Biochemist: The target is a NUDIX hydrolase, or perhaps one domain of it, from a family that typically cleaves nucleoside diphosphates linked to other groups. The binder is a nanobody, numbered straight along its chain rather than by an antibody scheme.
Target sequence: MKTKFEISAGGVVFKKEEGRVFVVLIAVKGGKIWTLPKGLVEKGEKLEDAALREVKEETGVTGQVIGRIDKIELWFFQTENGEKVRHHKIVYYFLIKYTGGDVEEHDWEVDDVRWFEIEEAMEMASYKKDKAILKKAYEMIKSYAESDS
Starting nanobody: EVQLVESGGGLVQPGGSLRLSCAASGVTFSVILAGWFRQAPGKGREFVATHETENGVDRTNYADSVKGRFTISRDNAGNSVYLQMNSLRAEDTAVYYCLFLANYPPGRRSIYFYWGQGTQVTVSS

Predicted complex (target, then binder):
Amino acid sequence: MKTKFEISAGGVVFKKEEGRVFVVLIAVKGGKIWTLPKGLVEKGEKLEDAALREVKEETGVTGQVIGRIDKIELWFFQTENGEKVRHHKIVYYFLIKYTGGDVEEHDWEVDDVRWFEIEEAMEMASYKKDKAILKKAYEMIKSYAESDS
Amino acid sequence: EVQLVESGGGLVQPGGSLRLSCAASGVTFSVILAGWFRQAPGKGREFVATHETENGVDRTNYADSVKGRFTISRDNAGNSVYLQMNSLRAEDTAVYYCLFLANYPPGRRSIYFYWGQGTQVTVSS
């Protein structure tokens, strides 16, 4: 059984409204799975730029990278052309401050994109790894002061 | 431009050994993670091994198919990564690519992903 290897980048896009923190999740697999936006890093690409590009492509929103949240290693299986393929993926997640764009302009291959209040996002996220990333992001957001001026 | 250059591939009999090397050309990196993947004809890219140093702690990961036979290492001073391949099998025949995640240019916190042109390893009687 072969194993594919991938380096990906993605992010937690946040905004603050009336003292509340909102983040973006995407829905995949027919709307059954809610997860963080992410995708493949290209050769020679800066990881932060890959995260921003994938966020824009998948969610329709743009942002500014504030910092790196964590790195996650993933192992999973997928059927491809009738064959079971093992995937080994390393994903770098970044904290991204929302700057513009509209989640209704998301990529058509993503089933849905929504803003969730962060504690609700932690409940909605389908994967344990995504919940862990959201928790770390929330701690970073709590200490984040909006750039002044 | 940054280029990674692999070397040490070749033709070897089953049970033999090879040592692959990979170095960055013309620049100095601050390497966060180094690794190897391989691609056989008509197949996708396959994970082989990674070496990561974080806060002075080294971590290695190996694909199950190579665990116990291959060893990844890095030199202490530089941007080189190695793959010692022992007890080679026909199934190890592939083009081997090194990969780096590295801070570049020096003094910046930006992280870039690079991989090389590959070196052929052929295990055949």
Which part of the target does it face?

Structural biologist: It faces a strand surface with target residues Phe5, Ile7 and Tyr92, a charged patch with Lys71, Glu73 and Arg86, and a loop from Val41 to Lys46 that leads into Leu47. In the starting model, the binder's CDR3 covers the loop and Leu47, while its CDR2 and framework reach the strands. Both the complexes and the verdicts on binding here are computed, not measured.

Biochemist: The first step is Tyr112Thr, in CDR3. What becomes of it?

Structural biologist: Predicted affinity stays about level, so the starting design remains the baseline. Tyr112 packs on target Glu45 and Lys46, whereas the model finds no clear placement for Thr112. The aromatic ring may simply contribute little here.

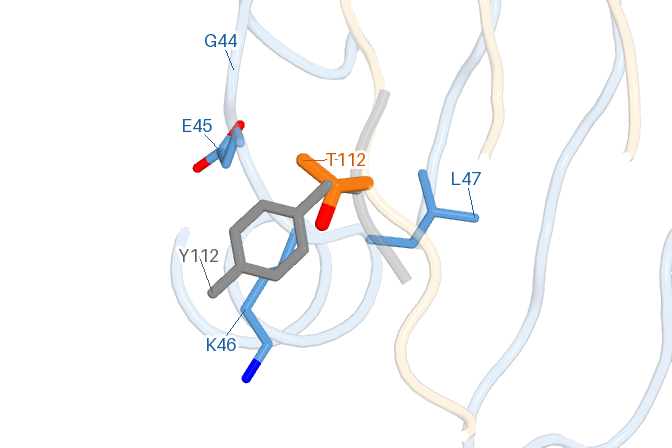
Close-up of Tyr112Thr, with the old side chain in gray, the new one in orange and target residues Gly44, Glu45, Lys46 and Leu47 in blue. These views use one predicted model apiece and draw its polar contacts as dashes; the text goes by what most predictions agree on, which may be fewer bonds.

Biochemist: Next is Leu101Glu, also in CDR3. How does a charge fare there?

Structural biologist: Predicted affinity falls, and the baseline is unchanged. Leu101 packs on target Ile7, Leu47 and Tyr92. Glu101 has no reliable position in the model. The likely reason is that a negative charge suits this largely nonpolar surface poorly.

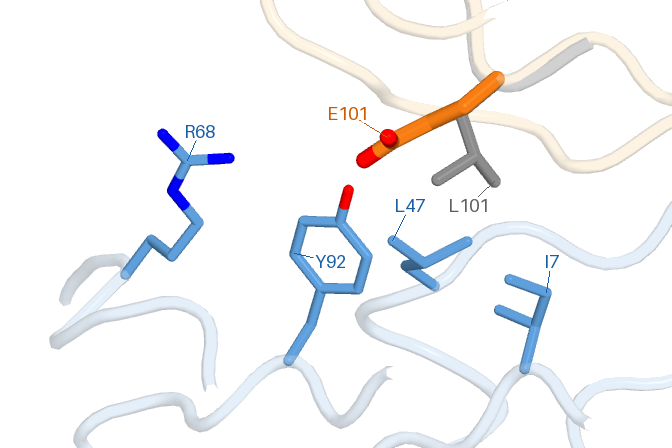
Close-up of Leu101Glu, laid onto the earlier design's pose, with target residues Ile7, Leu47, Arg68 and Tyr92.

Biochemist: The next step pairs two CDR3 mutations, Ser110Glu and Tyr112Gln. Does the pair improve on the baseline?

Structural biologist: It is expected to hurt, so neither mutation is kept. In the baseline, Ser110 hydrogen-bonds to target Lys46 and packs on it, and Tyr112 packs on Glu45 and Lys46. Neither new side chain is placed with confidence. Glu110 might have been thought a good partner for a lysine, but target Glu45 and Glu48 are also nearby, and their like charge may count against it. The pair cannot show which mutation does the harm.

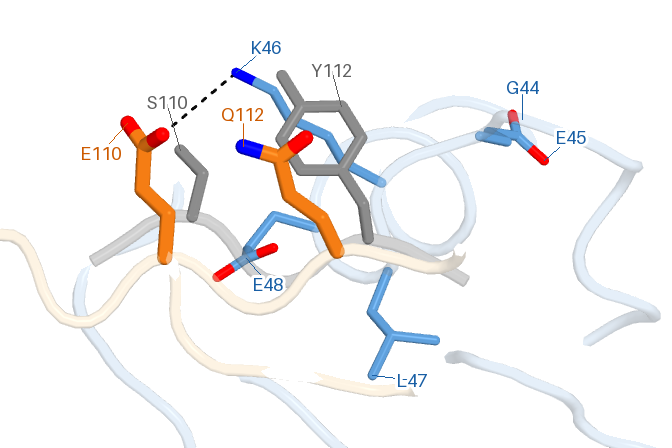
Close-up of Ser110Glu and Tyr112Gln, with target residues Gly44, Glu45, Lys46, Leu47 and Glu48.

Biochemist: Then Ser110 is changed alone, as Ser110Pro. What does proline do?

Structural biologist: Predicted affinity is lower, and Ser110 stays in the baseline. Its hydrogen bond to target Lys46 is the contact at stake, and no dependable pose emerges for Pro110. Proline's side chain cannot form a hydrogen bond, which may explain the loss.

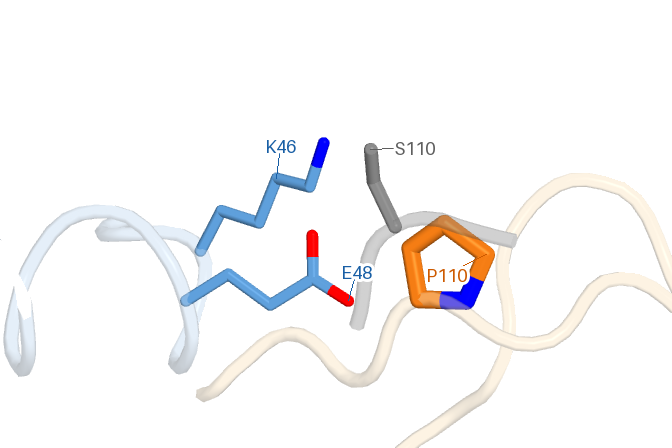
Close-up of Ser110Pro, with target residues Lys46 and Glu48.

Biochemist: Back at position 101, the step is Leu101Phe. This one stays nonpolar. Is that enough?

Structural biologist: Not according to the prediction: affinity falls, and the baseline keeps Leu101. The leucine sits against target Ile7, Leu47 and Tyr92, while the position of Phe101 is left uncertain. Since phenylalanine is also nonpolar, its larger size is the more plausible problem.

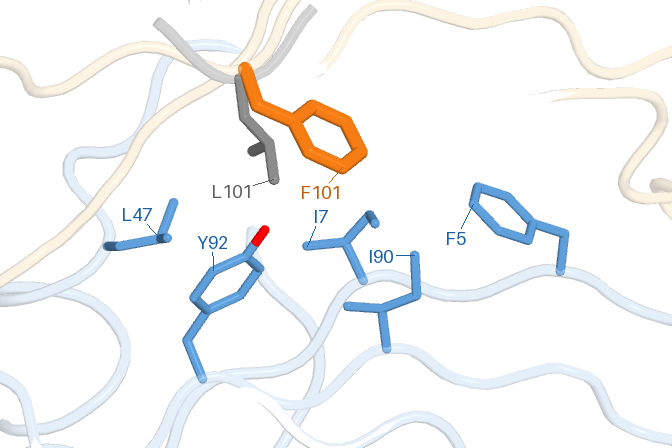
Close-up of Leu101Phe, laid onto the earlier design's pose, with target residues Phe5, Ile7, Leu47, Ile90 and Tyr92.

Biochemist: Phe29Leu moves to CDR1. What does it do?

Structural biologist: Predicted affinity rises, and Leu29 enters the baseline. Neither Phe29 nor Leu29 holds a steady contact with the target, so the contacts give no reason for the gain. An indirect effect within the nanobody is possible, but nothing here demonstrates one.

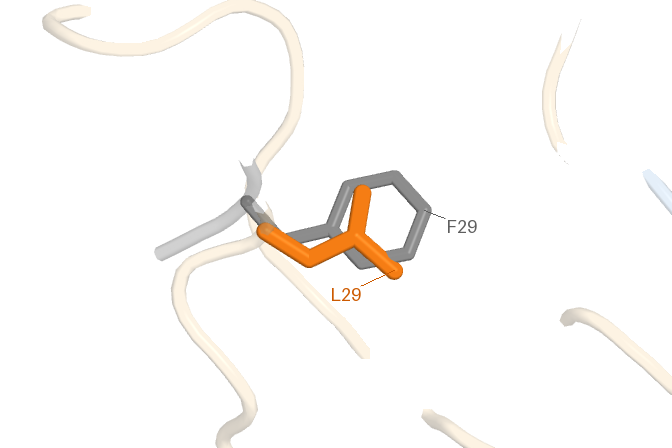
Close-up of Phe29Leu, where no target residue is close enough to be drawn.

Biochemist: With Leu29 in place, the next step is Leu101Ser. How does a small polar residue do?

Structural biologist: Predicted affinity falls sharply, so Leu101 stays. The baseline leucine packs on target Ile7, Leu47 and Tyr92, and the model cannot settle where Ser101 goes. Serine probably offers too little nonpolar surface to replace it.

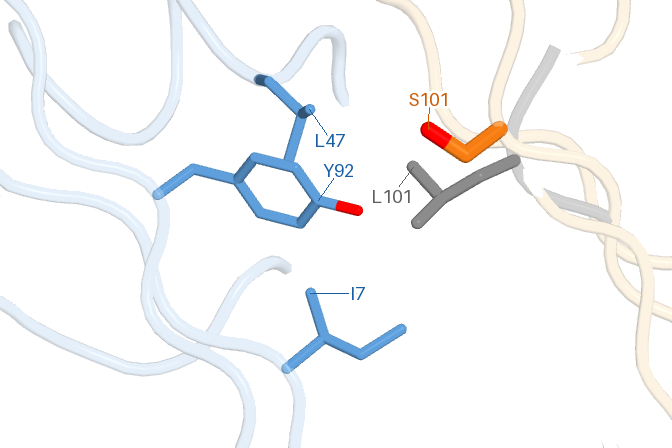
Close-up of Leu101Ser, with target residues Ile7, Leu47 and Tyr92.

Biochemist: Phe113Leu swaps one nonpolar CDR3 residue for a smaller one. What is the result?

Structural biologist: It is expected to help, and Leu113 joins the baseline. Phe113 packs on target Ile7 and Val41, and its backbone hydrogen-bonds with the backbone of Gly44 and Glu45. Leu113 keeps those backbone bonds and the Val41 contact but gives up Ile7.

Other contacts shift too. Binder Leu33 and Phe37 now pack on target Phe5, and the backbone of Tyr62 hydrogen-bonds to Arg86. Meanwhile, Leu99 leaves Phe5, Tyr114 leaves Gly44, and Trp115 loses its backbone hydrogen bond to Lys43. The smaller side chain may let the interface resettle, though such a mixed exchange doesn't prove it.

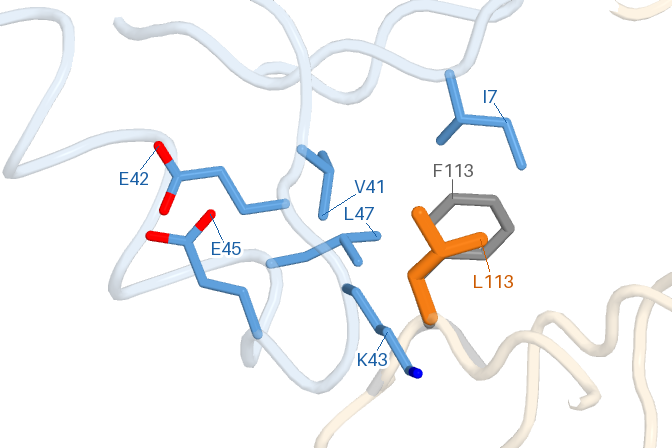
Close-up of Phe113Leu, with target residues Ile7, Val41, Glu42, Lys43, Glu45 and Leu47.

Biochemist: The next step combines Val57Lys in CDR2 with Ile111Met and Tyr112Gln in CDR3. Where does that lead?

Structural biologist: Predicted affinity drops, and none of the three is carried forward. Position 57 has no steady target contact before or after. Met111 keeps Ile111's backbone hydrogen bond with target Leu47 and its packing there, and also reaches Arg68 and Tyr92. Gln112 packs on Lys46, as Tyr112 does in the current baseline, but Ser110 no longer packs on that lysine. The added contacts bring no predicted benefit, and the cause can't be assigned to any one mutation.

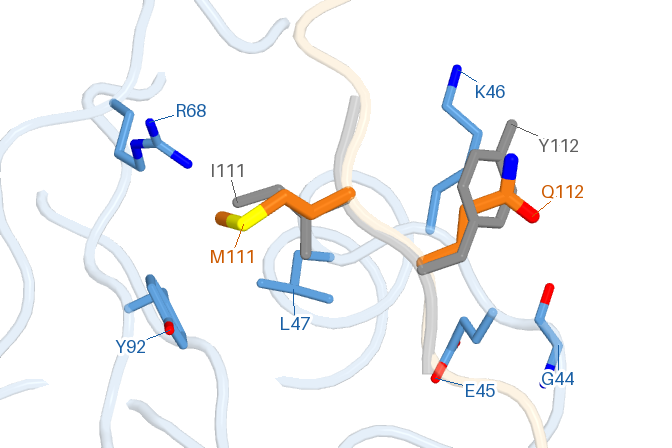
Close-up of Ile111Met and Tyr112Gln, with target residues Gly44, Glu45, Lys46, Leu47, Arg68 and Tyr92.

Biochemist: Another triple follows: Thr28Ser in CDR1, Glu52Ile in CDR2 and Tyr112Gln in CDR3. How does this set compare?

Structural biologist: Predicted affinity is higher, and all three enter the baseline. Position 28 makes no steady target contact either way. Glu52 has a salt bridge with target Lys71 but also sits near Glu73, which has the same charge. Ile52 gives up both interactions and only grazes Glu73, His88 and Ile90. The side chain of Gln112 hydrogen-bonds to the backbone of Gly44 and packs on Glu45 and Lys46, while Ser110 again loses its packing on Lys46. Relief from the Glu73 repulsion may help, but the set doesn't isolate any single contribution.

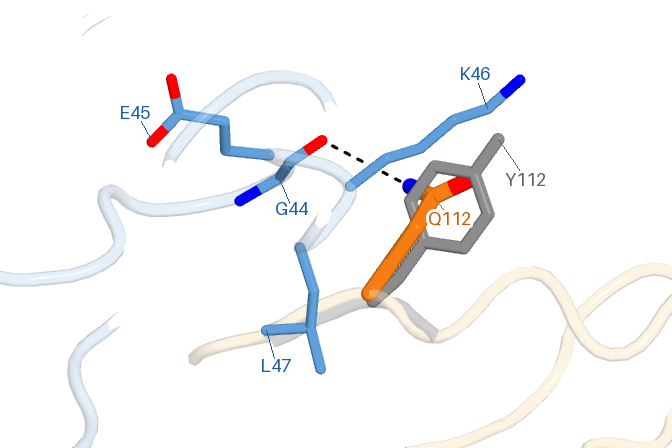
Close-up of Tyr112Gln, with target residues Gly44, Glu45, Lys46 and Leu47.

Biochemist: Thr50Leu puts a larger nonpolar residue in CDR2. Does it matter?

Structural biologist: Hardly: predicted affinity is much the same, and the baseline keeps Thr50. Both side chains pack on target Phe5. With Leu50, binder Leu33 gains packing on Ile7, but the backbone of Tyr62 loses its hydrogen bond to Arg86. That gain and loss may roughly cancel.

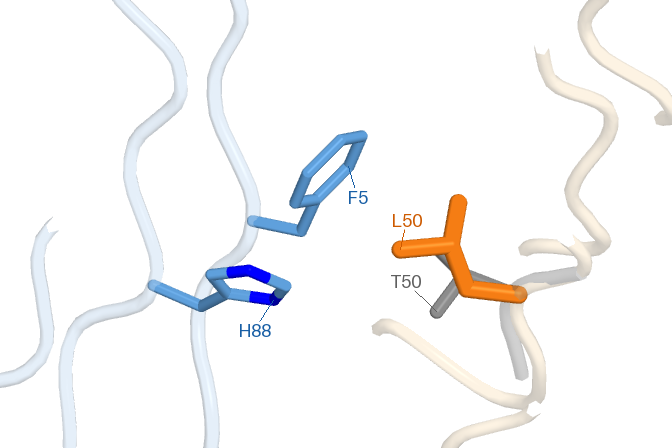
Close-up of Thr50Leu, with target residues Phe5 and His88.

Biochemist: Arg59Leu removes a charge from CDR2. What follows?

Structural biologist: A large fall in predicted affinity, so Arg59 remains. In the baseline it forms a salt bridge with target Glu73. Leu59 cannot do that, and the model doesn't place it clearly. Loss of the charge pair is the likely reason.

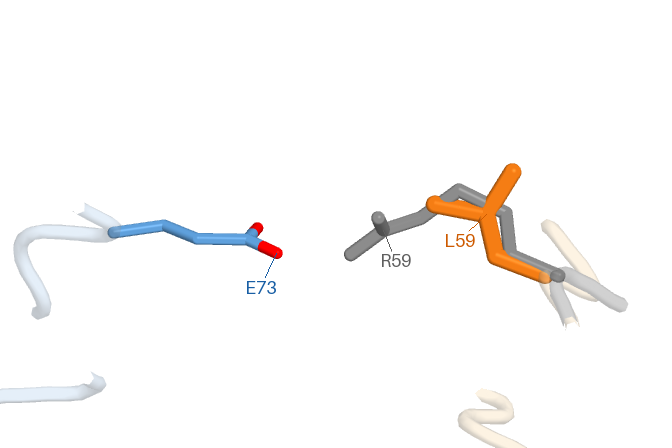
Close-up of Arg59Leu, laid onto the earlier design's pose, with target residue Glu73.

Biochemist: Now Arg59Lys, which keeps the positive charge, comes together with Leu101Arg. Does the pair hold up?

Structural biologist: It is expected to hurt badly, and the baseline is unchanged. Arg59 pairs with target Glu73, and Leu101 packs on Ile7, Leu47 and Tyr92. Neither Lys59 nor Arg101 gets a trustworthy placement. A charge at position 101 again looks ill suited to nonpolar surroundings, but the pair leaves open how well Lys59 would do alone.

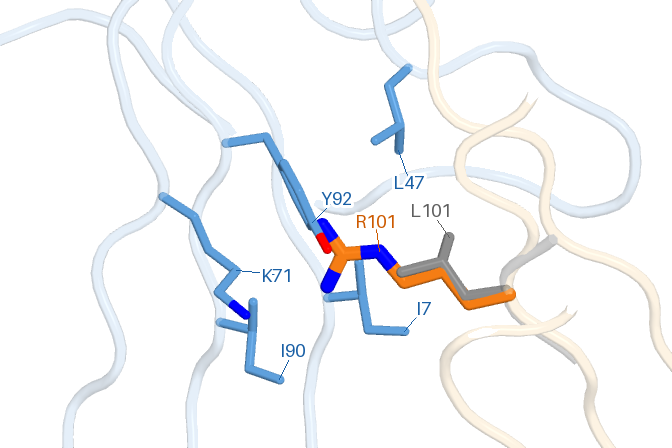
Close-up of Leu101Arg, laid onto the earlier design's pose, with target residues Ile7, Leu47, Lys71, Ile90 and Tyr92.

Biochemist: Ile111Leu and Leu113Ile exchange similar side chains within CDR3. Does so subtle a change register?

Structural biologist: It does: predicted affinity falls, and both mutations are dropped. Leu111 keeps the backbone hydrogen bond and packing with target Leu47 and adds contacts with Arg68 and Tyr92. Ile113 packs on Ile7 and Val41, but the backbone hydrogen bonds with Gly44 and Glu45 disappear. Losing them may outweigh the extra packing, although the two mutations are not separated.

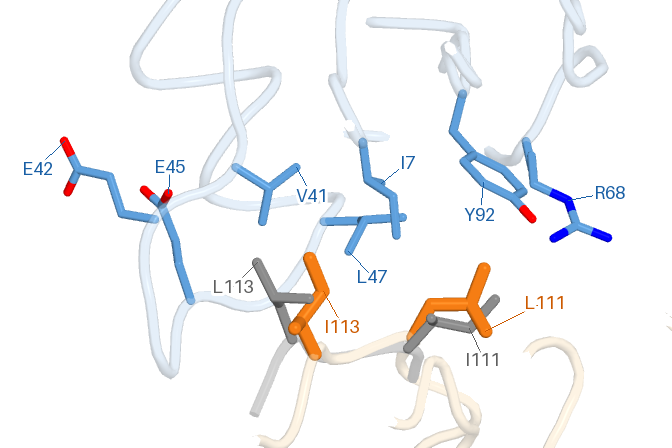
Close-up of Ile111Leu and Leu113Ile, with target residues Ile7, Val41, Glu42, Glu45, Leu47, Arg68 and Tyr92.

Biochemist: The next step joins Leu33Ile in CDR1 with Arg109Ser in CDR3. What is the verdict?

Structural biologist: Predicted affinity rises, and both become part of the baseline. Ile33 packs on target Phe5 just as Leu33 does. Arg109 has no steady target contact, and Ser109 makes only a marginal one with Glu48. Gln112 also picks up packing on Gly44. These are small changes that don't clearly explain the gain or divide it between the two mutations.

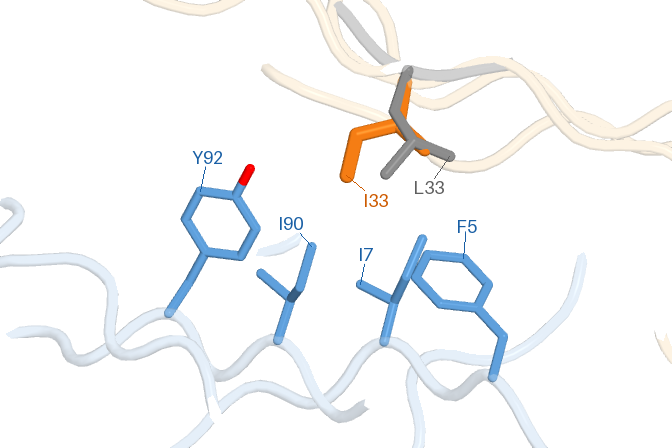
Close-up of Leu33Ile, with target residues Phe5, Ile7, Ile90 and Tyr92.

Biochemist: Leu101Phe returns, now against the updated baseline. Does the new setting alter the result?

Structural biologist: Predicted affinity falls steeply, and Leu101 stays. This time Phe101 has a clear pose, packing on target Ile7, Leu47 and Tyr92 exactly as the leucine does. The list of contacts therefore can't explain the drop. A poorer fit for the bulkier ring remains a reasonable inference.

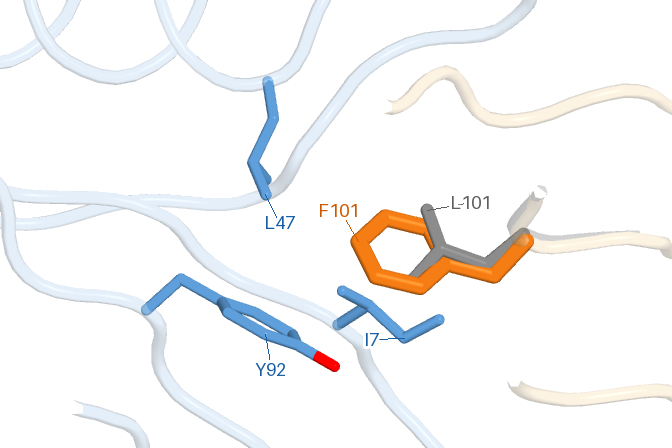
Close-up of Leu101Phe, with target residues Ile7, Leu47 and Tyr92.

Biochemist: Which design stands at the end?

Structural biologist: The baseline from the Leu33Ile and Arg109Ser step is the overall best, with predicted affinity far higher than the start's. It carries Thr28Ser, Phe29Leu, Leu33Ile, Glu52Ile, Arg109Ser, Tyr112Gln and Phe113Leu.
Final nanobody: EVQLVESGGGLVQPGGSLRLSCAASGVSLSVIIAGWFRQAPGKGREFVATHITENGVDRTNYADSVKGRFTISRDNAGNSVYLQMNSLRAEDTAVYYCLFLANYPPGRSSIQLYWGQGTQVTVSS

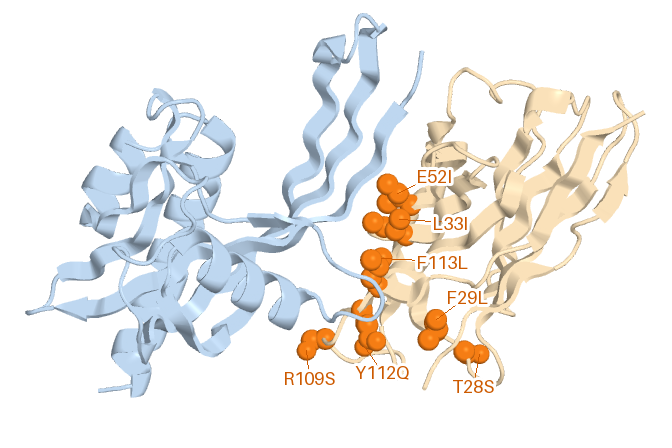
The whole final complex, with the target in pale blue, the binder in pale orange and the side chains that differ from the start as orange spheres.

Biochemist: So what does this target want from a binder?

Structural biologist: The predictions favor a nonpolar center with well-matched charges beside it. Binder position 101 wants leucine against target Ile7, Leu47 and Tyr92: glutamate, serine and phenylalanine each do worse alone, and arginine does worse in a pair. Position 59 wants arginine facing Glu73. Leucine does far worse there, and lysine is untested on its own.

Biochemist: And along the loop?

Structural biologist: Leucine is favored over phenylalanine at 113, with its backbone bonded to target Gly44 and Glu45. Serine is the safer choice at 110, since proline alone is expected to hurt. Isoleucine looks best at 111, though its alternatives were only tried in company. Position 112 is more forgiving: threonine matches tyrosine in the starting design, while glutamine appears in both better and worse combinations.

Biochemist: What about the remaining contacts?

Structural biologist: Position 50 accepts threonine or leucine against Phe5, and position 33 can be isoleucine. In the final model, binder Glu54 pairs with target Lys71 and Asp64 with Arg86. Both look worth keeping, though neither was varied. The main things to avoid are charge or extra bulk at 101, loss of the positive charge at 59, and the assumption that more contacts mean higher predicted affinity.